Engineer: The target is an aminotransferase from Roseateles, or possibly one domain of it: MNSVSTPTAAAAIIDVRQIPPSQRHGLIFQHFESLPIGAWFDLHSDHEPLPLKQQFQALWPGQFDWEVLEGGPQQWRLRIGRRPAGKSCCGCCGGAAN

The starting binder is a nanobody: EVQLLESGGGEVQPGGSLRLSCAASGFSVINAIMSWYRQAPGKQREWVSTIITETNIRYAESVKGRFTISRDNAKNTLYLQMSSLRAEDTAVYYCAAKPFSWDRPSEYPEDDMDYWGQGTLVTVKP

The predicted pose of the binder on its target:
Amino acid sequence: MNSVSTPTAAAAIIDVRQIPPSQRHGLIFQHFESLPIGAWFDLHSDHEPLPLKQQFQALWPGQFDWEVLEGGPQQWRLRIGRRPAGKSCCGCCGGAAN
Amino acid sequence: EVQLLESGGGEVQPGGSLRLSCAASGFSVINAIMSWYRQAPGKQREWVSTIITETNIRYAESVKGRFTISRDNAKNTLYLQMSSLRAEDTAVYYCAAKPFSWDRPSEYPEDDMDYWGQGTLVTVKP
Repeated sequence: MNSVSTPTAAAAIIDVRQIPPSQRHGLIFQHFESLPIGAWFDLHSDHEPLPLKQQFQALWPGQFDWEVLEGGPQQWRLRIGRRPAGKSCCGCCGGAAN
Repeated sequence: EVQLLESGGGEVQPGGSLRLSCAASGFSVINAIMSWYRQAPGKQREWVSTIITETNIRYAESVKGRFTISRDNAKNTLYLQMSSLRAEDTAVYYCAAKPFSWDRPSEYPEDDMDYWGQGTLVTVKP
């Protein structure tokens, strides 16, 4: 029996320190895309992952929240929330115009 | 070592369907920009489709509505489901990948892929 027994509830916590770097983006992006609109998850890290934030801005402009809950020095905790798309403004998007 | 191995090519009648697979090793397919390209005899290689995330998927105009890109994390495999095939779809199809970097943002989506498979031939009979 696997895996997901309660679909929402308490925020999931993704601790990237326990995930190999080569898998972090995939797991984080998949989780974010599975969130209901208005839901969120927490990310734990040993530093603020600014490259990840830049990638969220590129992939989901205006469609996510990024809140620093705890900013070091030993641990960083971030809350990443999903917002509705106001429209498909994809200058940012991978449409035919890349 | 990164490797991409395509399979599923073959001969098909016009209007038929095929599913191509690209088995990846050395990285996770969900941790990369994944693309399909094709090259018909005597022509330049052309872009077919790209999946960046599960909600960021793009297709060349010539294949929209007929081809579907997808991937399976459990099998670490990229797919291209092709339907309504036409003679002009005859080509060698290539899988390509650009893995994400945790420490540096990568420029995306670009035609400059890091890794390429050896290709699988799709022939649509006239």

Which site are we looking at?

Analyst: A mostly helical surface around target residues 24–33 and 51–59, with neighbouring loops. Numbering is sequential along each chain, with no antibody scheme. All structures and binding outcomes here are computed predictions rather than measurements. The starting binder cannot be placed on the target with confidence.

Engineer: What is the expected affinity change for the P109S variant?

Analyst: None to speak of. Serine should loosen the CDR3 backbone relative to proline, but the binder's placement is uncertain with either. The start remains the incumbent, the best design so far.

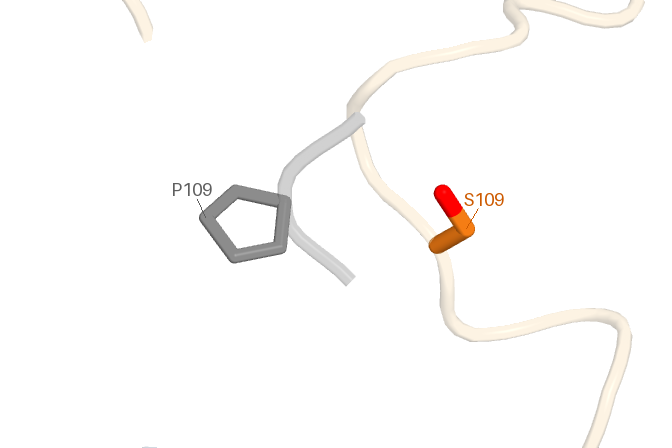
P109S, with the old binder laid onto the new pose, the old side chain gray and the new one orange; target residues, blue in close-ups, are too distant to appear. In every panel, a dashed line is a polar contact in that particular model; the discussion ignores those that don't recur across predictions.

Engineer: Would the binder bind better or worse after I30S?

Analyst: Neither, it is predicted to be similar. A small polar side chain replaces a hydrophobic one in CDR1, and there is still no reliable pose to interpret.

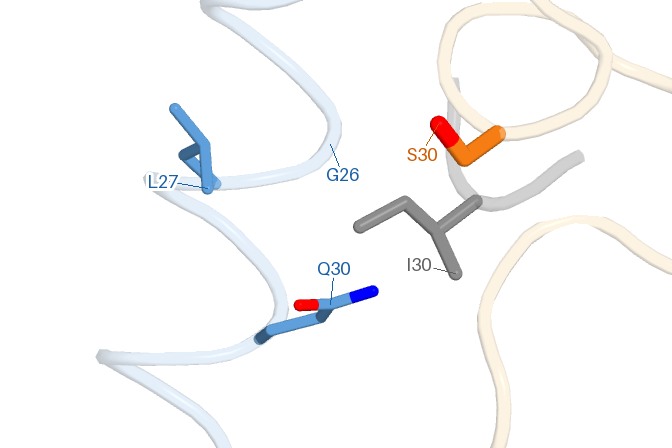
I30S beside target Gly26, Leu27 and Gln30.

Engineer: I'm thinking about E54K for the binder. Worth it?

Analyst: Probably, yes. A gain in binding is predicted. The binder now has a confident pose, with the backbone of Lys54 in CDR2 hydrogen bonding to target Glu33. Since that bond doesn't use the lysine side chain, the benefit may come from removing repulsion between two glutamates. This variant becomes the incumbent.

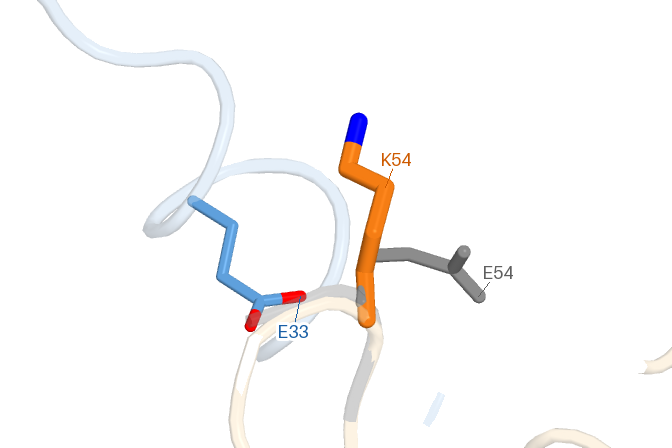
E54K beside target Glu33.

Engineer: What affinity change is expected from Y108I?

Analyst: Essentially none. In CDR3, Tyr108 rests against target Ala58, whereas isoleucine only grazes Ala58 and Leu59. Binder Trp102 picks up contact with target Pro21, without a net benefit. Tyrosine stays.

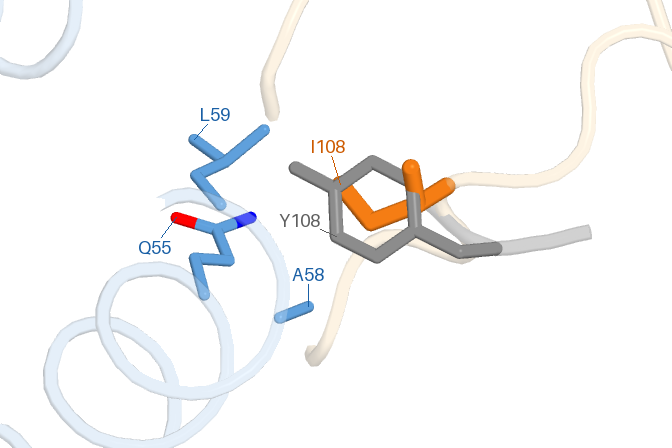
Y108I with target Gln55, Ala58 and Leu59.

Engineer: Would binding be better or worse after N31Y?

Analyst: Far worse, by the prediction. Asn31 in CDR1 hydrogen bonds to the target backbone at Ser22, His25 and Gly26, and lies against Ser22 and Gln23. With tyrosine, the pose becomes uncertain. The bulky ring probably cannot fit where the small amide makes those bonds.

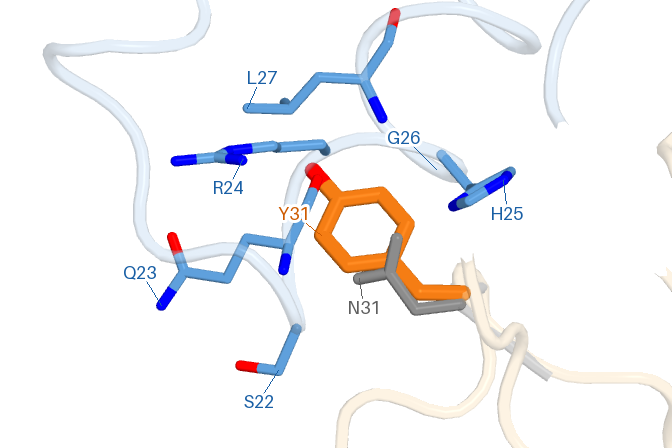
N31Y laid onto the earlier design's pose, with target Ser22 through Leu27.

Engineer: Is R104K worth making?

Analyst: Not for binding; no change is expected. Both side chains are long and positive, and from this CDR3 position each only brushes target Pro51.

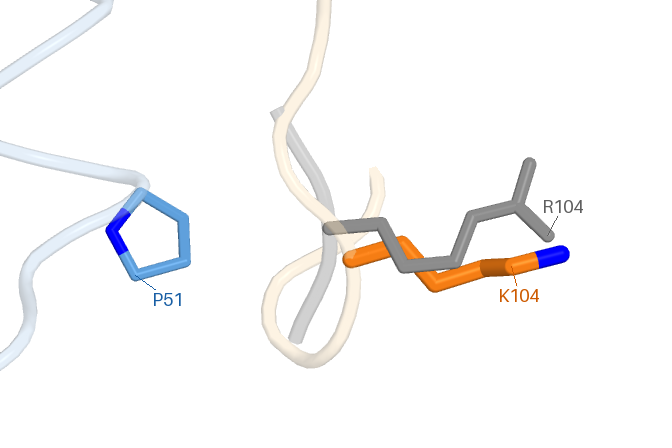
R104K near target Pro51.

Engineer: And the expected affinity change for R104E?

Analyst: None to speak of. Glutamate reverses the charge and loses even the light touch on target Pro51, which suggests this side chain contributes little. The incumbent keeps arginine.

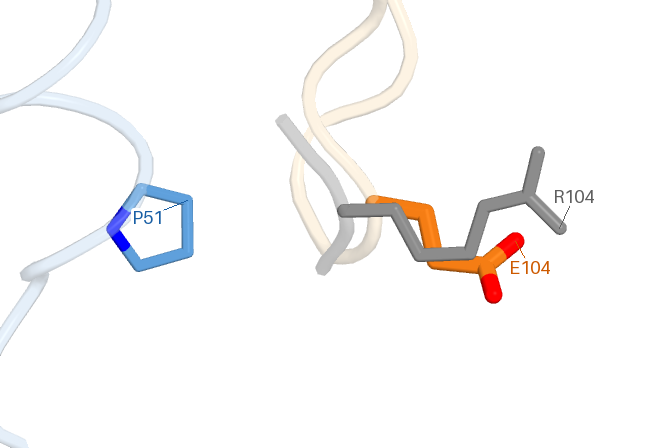
R104E near target Pro51.

Engineer: Would the binder do better or worse with I52F?

Analyst: Better binding is predicted. Isoleucine and phenylalanine at this CDR2 position both sit against target Leu59. The broader ring may cover that hydrophobic side chain more fully, though the contacts alone don't explain the gain. Phe52 joins Lys54 in the incumbent.

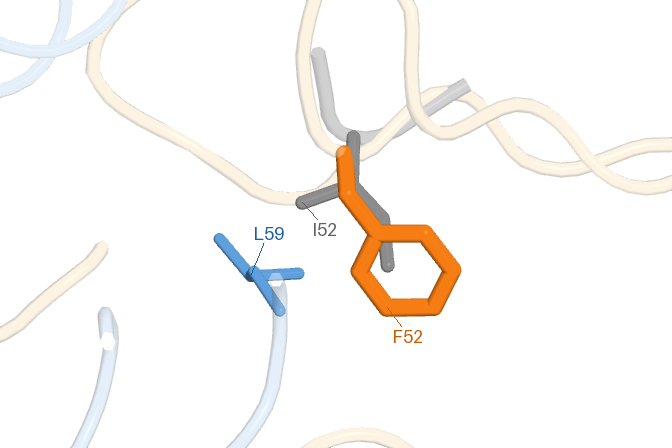
I52F beside target Leu59.

Engineer: I'm considering N56S. Worth it?

Analyst: Probably not; binding is predicted to fall. Asn56 in CDR2 leans on target Leu59, while the shorter serine only skims Leu59 and Glu33. Binder Thr55 gains a hydrogen bond to target Trp60, and binder Trp102 meets target Pro21, but these apparently don't make up for the lost packing.

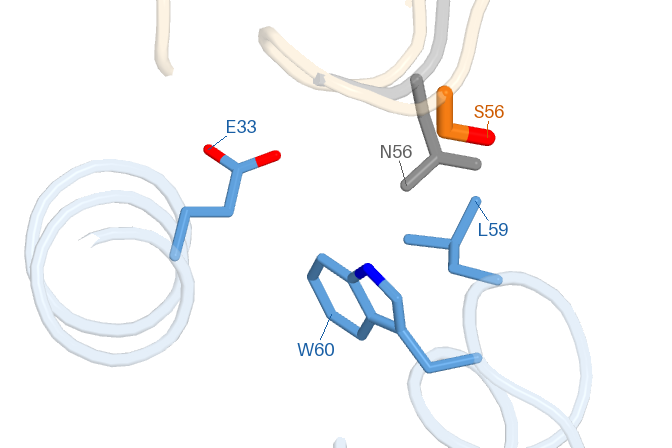
N56S with target Glu33, Leu59 and Trp60.

Engineer: What is the expected affinity change for S106R?

Analyst: A decrease. Ser106 in CDR3 lightly touches target Gln54, and arginine finds no lasting partner. The binder's Thr55 and Trp102 again gain contacts with target Trp60 and Pro21, but its Asn31 loses the hydrogen bond to the backbone of target Ser22. A long, charged side chain here may shift the wider fit.

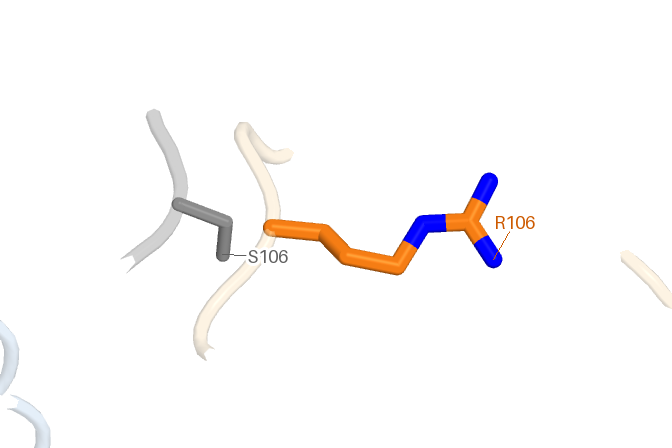
S106R, with no target residue near enough to draw.

Engineer: Better or worse binding after W102L?

Analyst: Much worse, as modelled. Trp102 in CDR3 nestles among target Val16, Arg24, His25, Ile28, Pro49 and Leu52. With leucine, the binder can no longer be placed reliably. Leucine is hydrophobic too, but probably too small to fill this largely nonpolar pocket as the flat indole does.

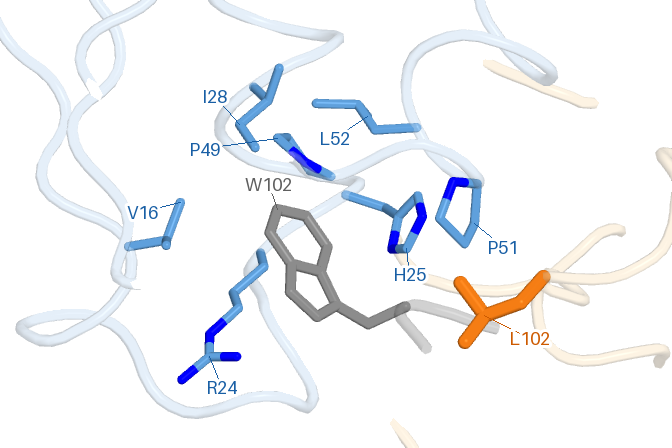
W102L laid onto the earlier design's pose, with target residues including Val16, His25, Ile28, Pro49 and Leu52.

Engineer: Would Y108V be worthwhile?

Analyst: Not for binding; it is expected to stay about level. In the present incumbent, Tyr108 only just reaches target Ala58, and valine makes no consistent contact. There seems to be little to lose by removing the ring.

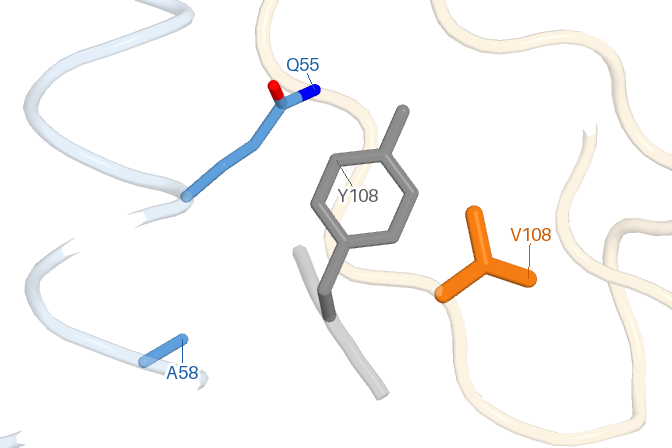
Y108V with target Gln55 and Ala58.

Engineer: How is affinity expected to change with T55K?

Analyst: It is expected to drop. Thr55 in CDR2 sits against target Glu33 and hydrogen bonds to it through both backbone and side chain. Lysine keeps the packing and backbone bond, but its side chain bonds to the Glu33 backbone and brings positive charge near target Arg82. Binder Asn56 also loses its packing against target Leu59. That loss and the repulsion are both plausible causes.

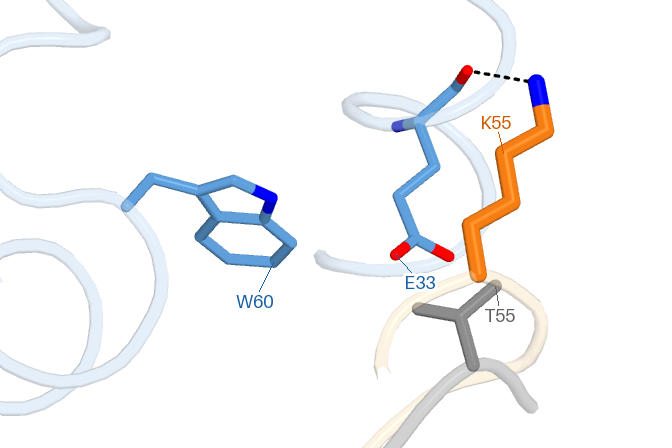
T55K with target Glu33 and Trp60.

Engineer: With Phe52 now in the binder, would Y108I bind better or worse?

Analyst: Neither, the prediction is again similar. Isoleucine now fits against target Gln55, Ala58 and Leu59, where tyrosine only grazes Ala58. Extra contact need not mean a better design, and the incumbent stands.

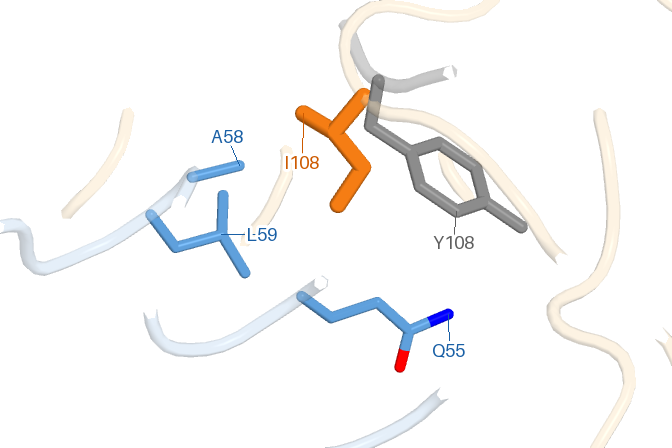
Y108I in the Phe52 binder, with target Gln55, Ala58 and Leu59.

Engineer: I'm thinking about S106L. Worth it?

Analyst: Probably, yes. A large gain in binding is predicted. Where serine hardly reaches target Gln54, Leu106 makes a backbone hydrogen bond to it and settles against target Gln55 and Leu59. Hydrogen bonds also appear from binder Thr55 to target Trp60, and from the binder's Arg104 backbone to target Gln55. Nonpolar packing may hold CDR3 where its backbone can bond to the helix. Leu106 enters the incumbent.

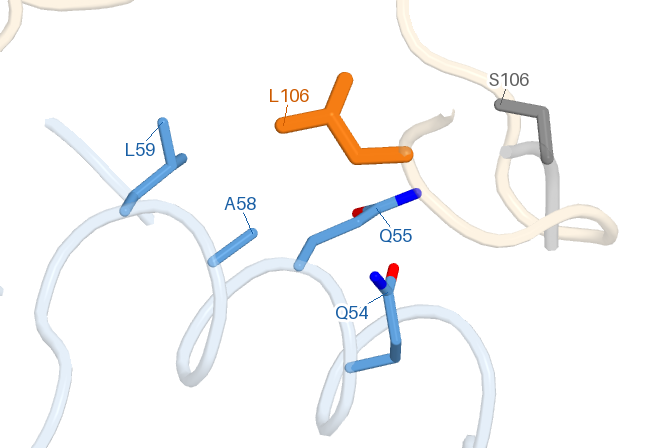
S106L, with the old binder laid onto the new pose, beside target Gln54, Gln55, Ala58 and Leu59.

Engineer: What is the expected affinity change for I30M?

Analyst: A decrease. Binder Ile30 lies against target Gly26 and Gln30, and methionine keeps only Gln30. Branched isoleucine may better fit the shallow surface that glycine leaves on the helix. The neutral I30S result comes from a binder with no settled pose, which perhaps has no such contact to lose.

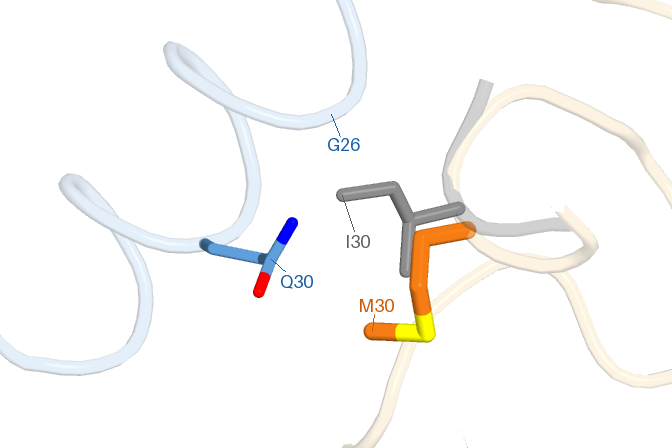
I30M with target Gly26 and Gln30.

Engineer: Would the binder bind better or worse after S28K?

Analyst: Neither, similar binding is expected. This CDR1 position makes no sustained target contact as serine or lysine, so the added charge probably stays in solvent. Serine is retained.

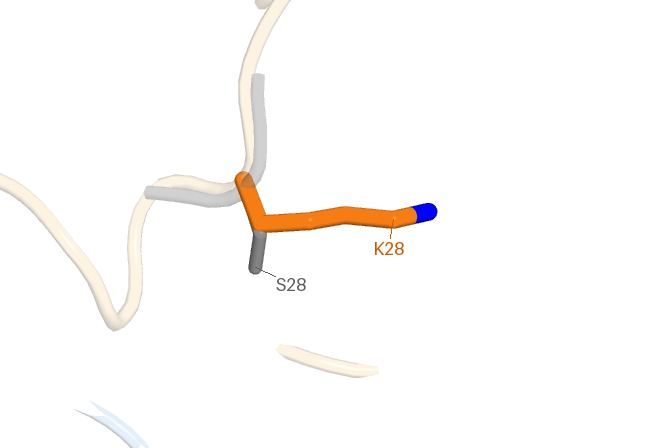
S28K, with no target residue close enough to show.

Engineer: Is L106D worth making?

Analyst: Probably not; binding is predicted to fall sharply. Aspartate gives up leucine's packing against target Gln55 and Leu59 and its backbone bond to Gln54. Binder Arg104 also loses its backbone bond to target Gln55. Taken with serine and arginine, this suggests the position needs nonpolar bulk, which neither charge replaces.

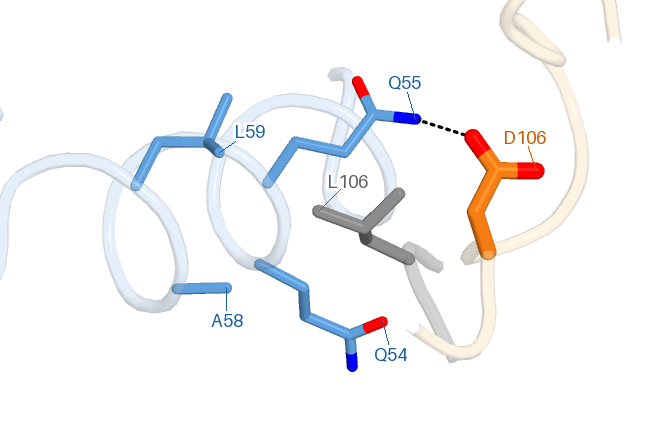
L106D with target Gln54, Gln55, Ala58 and Leu59.

Engineer: What affinity change is expected for F100H?

Analyst: A large predicted decrease. Both rings at this CDR3 position contact target His25 and Phe29, but with histidine, binder Leu106 loses its backbone bond to target Gln54. The smaller, more polar ring may suit this aromatic patch less well and let the loop shift.

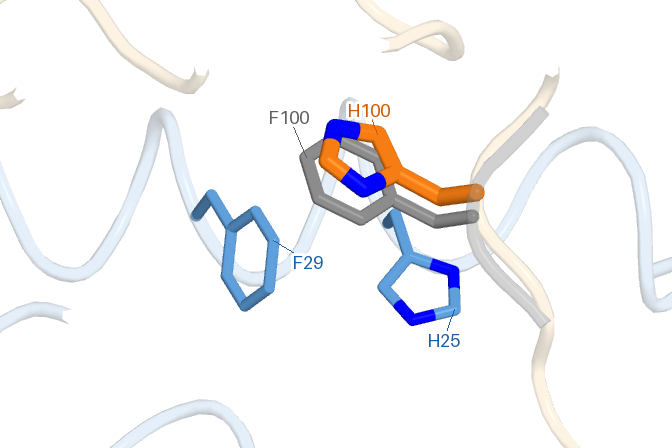
F100H with target His25 and Phe29.

Engineer: Which design comes out best overall?

Analyst: The variant carrying I52F, E54K and S106L. It has a confidently modelled interface and is predicted to bind far better than the start: EVQLLESGGGEVQPGGSLRLSCAASGFSVINAIMSWYRQAPGKQREWVSTIFTKTNIRYAESVKGRFTISRDNAKNTLYLQMSSLRAEDTAVYYCAAKPFSWDRPLEYPEDDMDYWGQGTLVTVKP

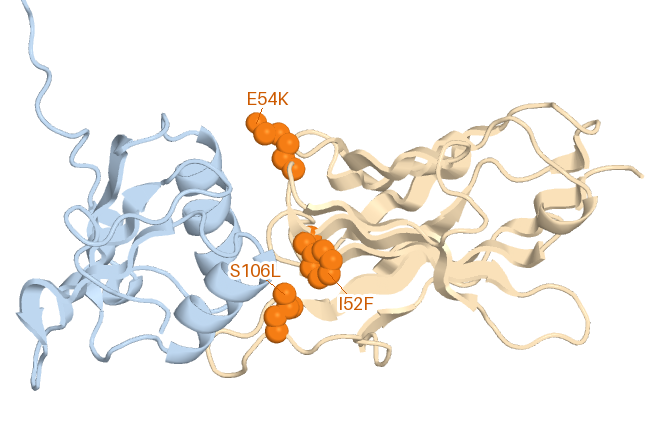
The final complex, with the target pale blue, the binder pale orange and the side chains changed by I52F, E54K and S106L as orange spheres.

Engineer: So what does this target want from a binder?

Analyst: The predictions favor hydrophobic anchors supported by hydrogen bonds. In CDR3, that means a large aromatic Trp102 in the pocket around target Ile28 and Leu52, a nonpolar Phe100 ring against target His25 and Phe29, and an aliphatic Leu106 against target Gln55 and Leu59. The backbone of binder Ser101, Arg104 and Leu106 then bonds to the target's Gln54–Gln55 pair.

In CDR2, they favor aromatic Phe52 and the Asn56 amide against target Leu59, with small hydroxyl-bearing Thr53 and Thr55, plus the Lys54 backbone, bonding to target Glu33. In CDR1, branched Ile30 covers target Gly26 while compact Asn31 bonds to its backbone.

They disfavor smaller or more polar anchors, bulk at binder position 31, methionine at 30, serine at 56 and either charge at 106. Charge near target Glu33 needs care: lysine is preferred to glutamate at binder position 54, but is disfavored at 55, close to target Arg82. The substitutions at binder positions 28, 104 and 108 make little predicted difference.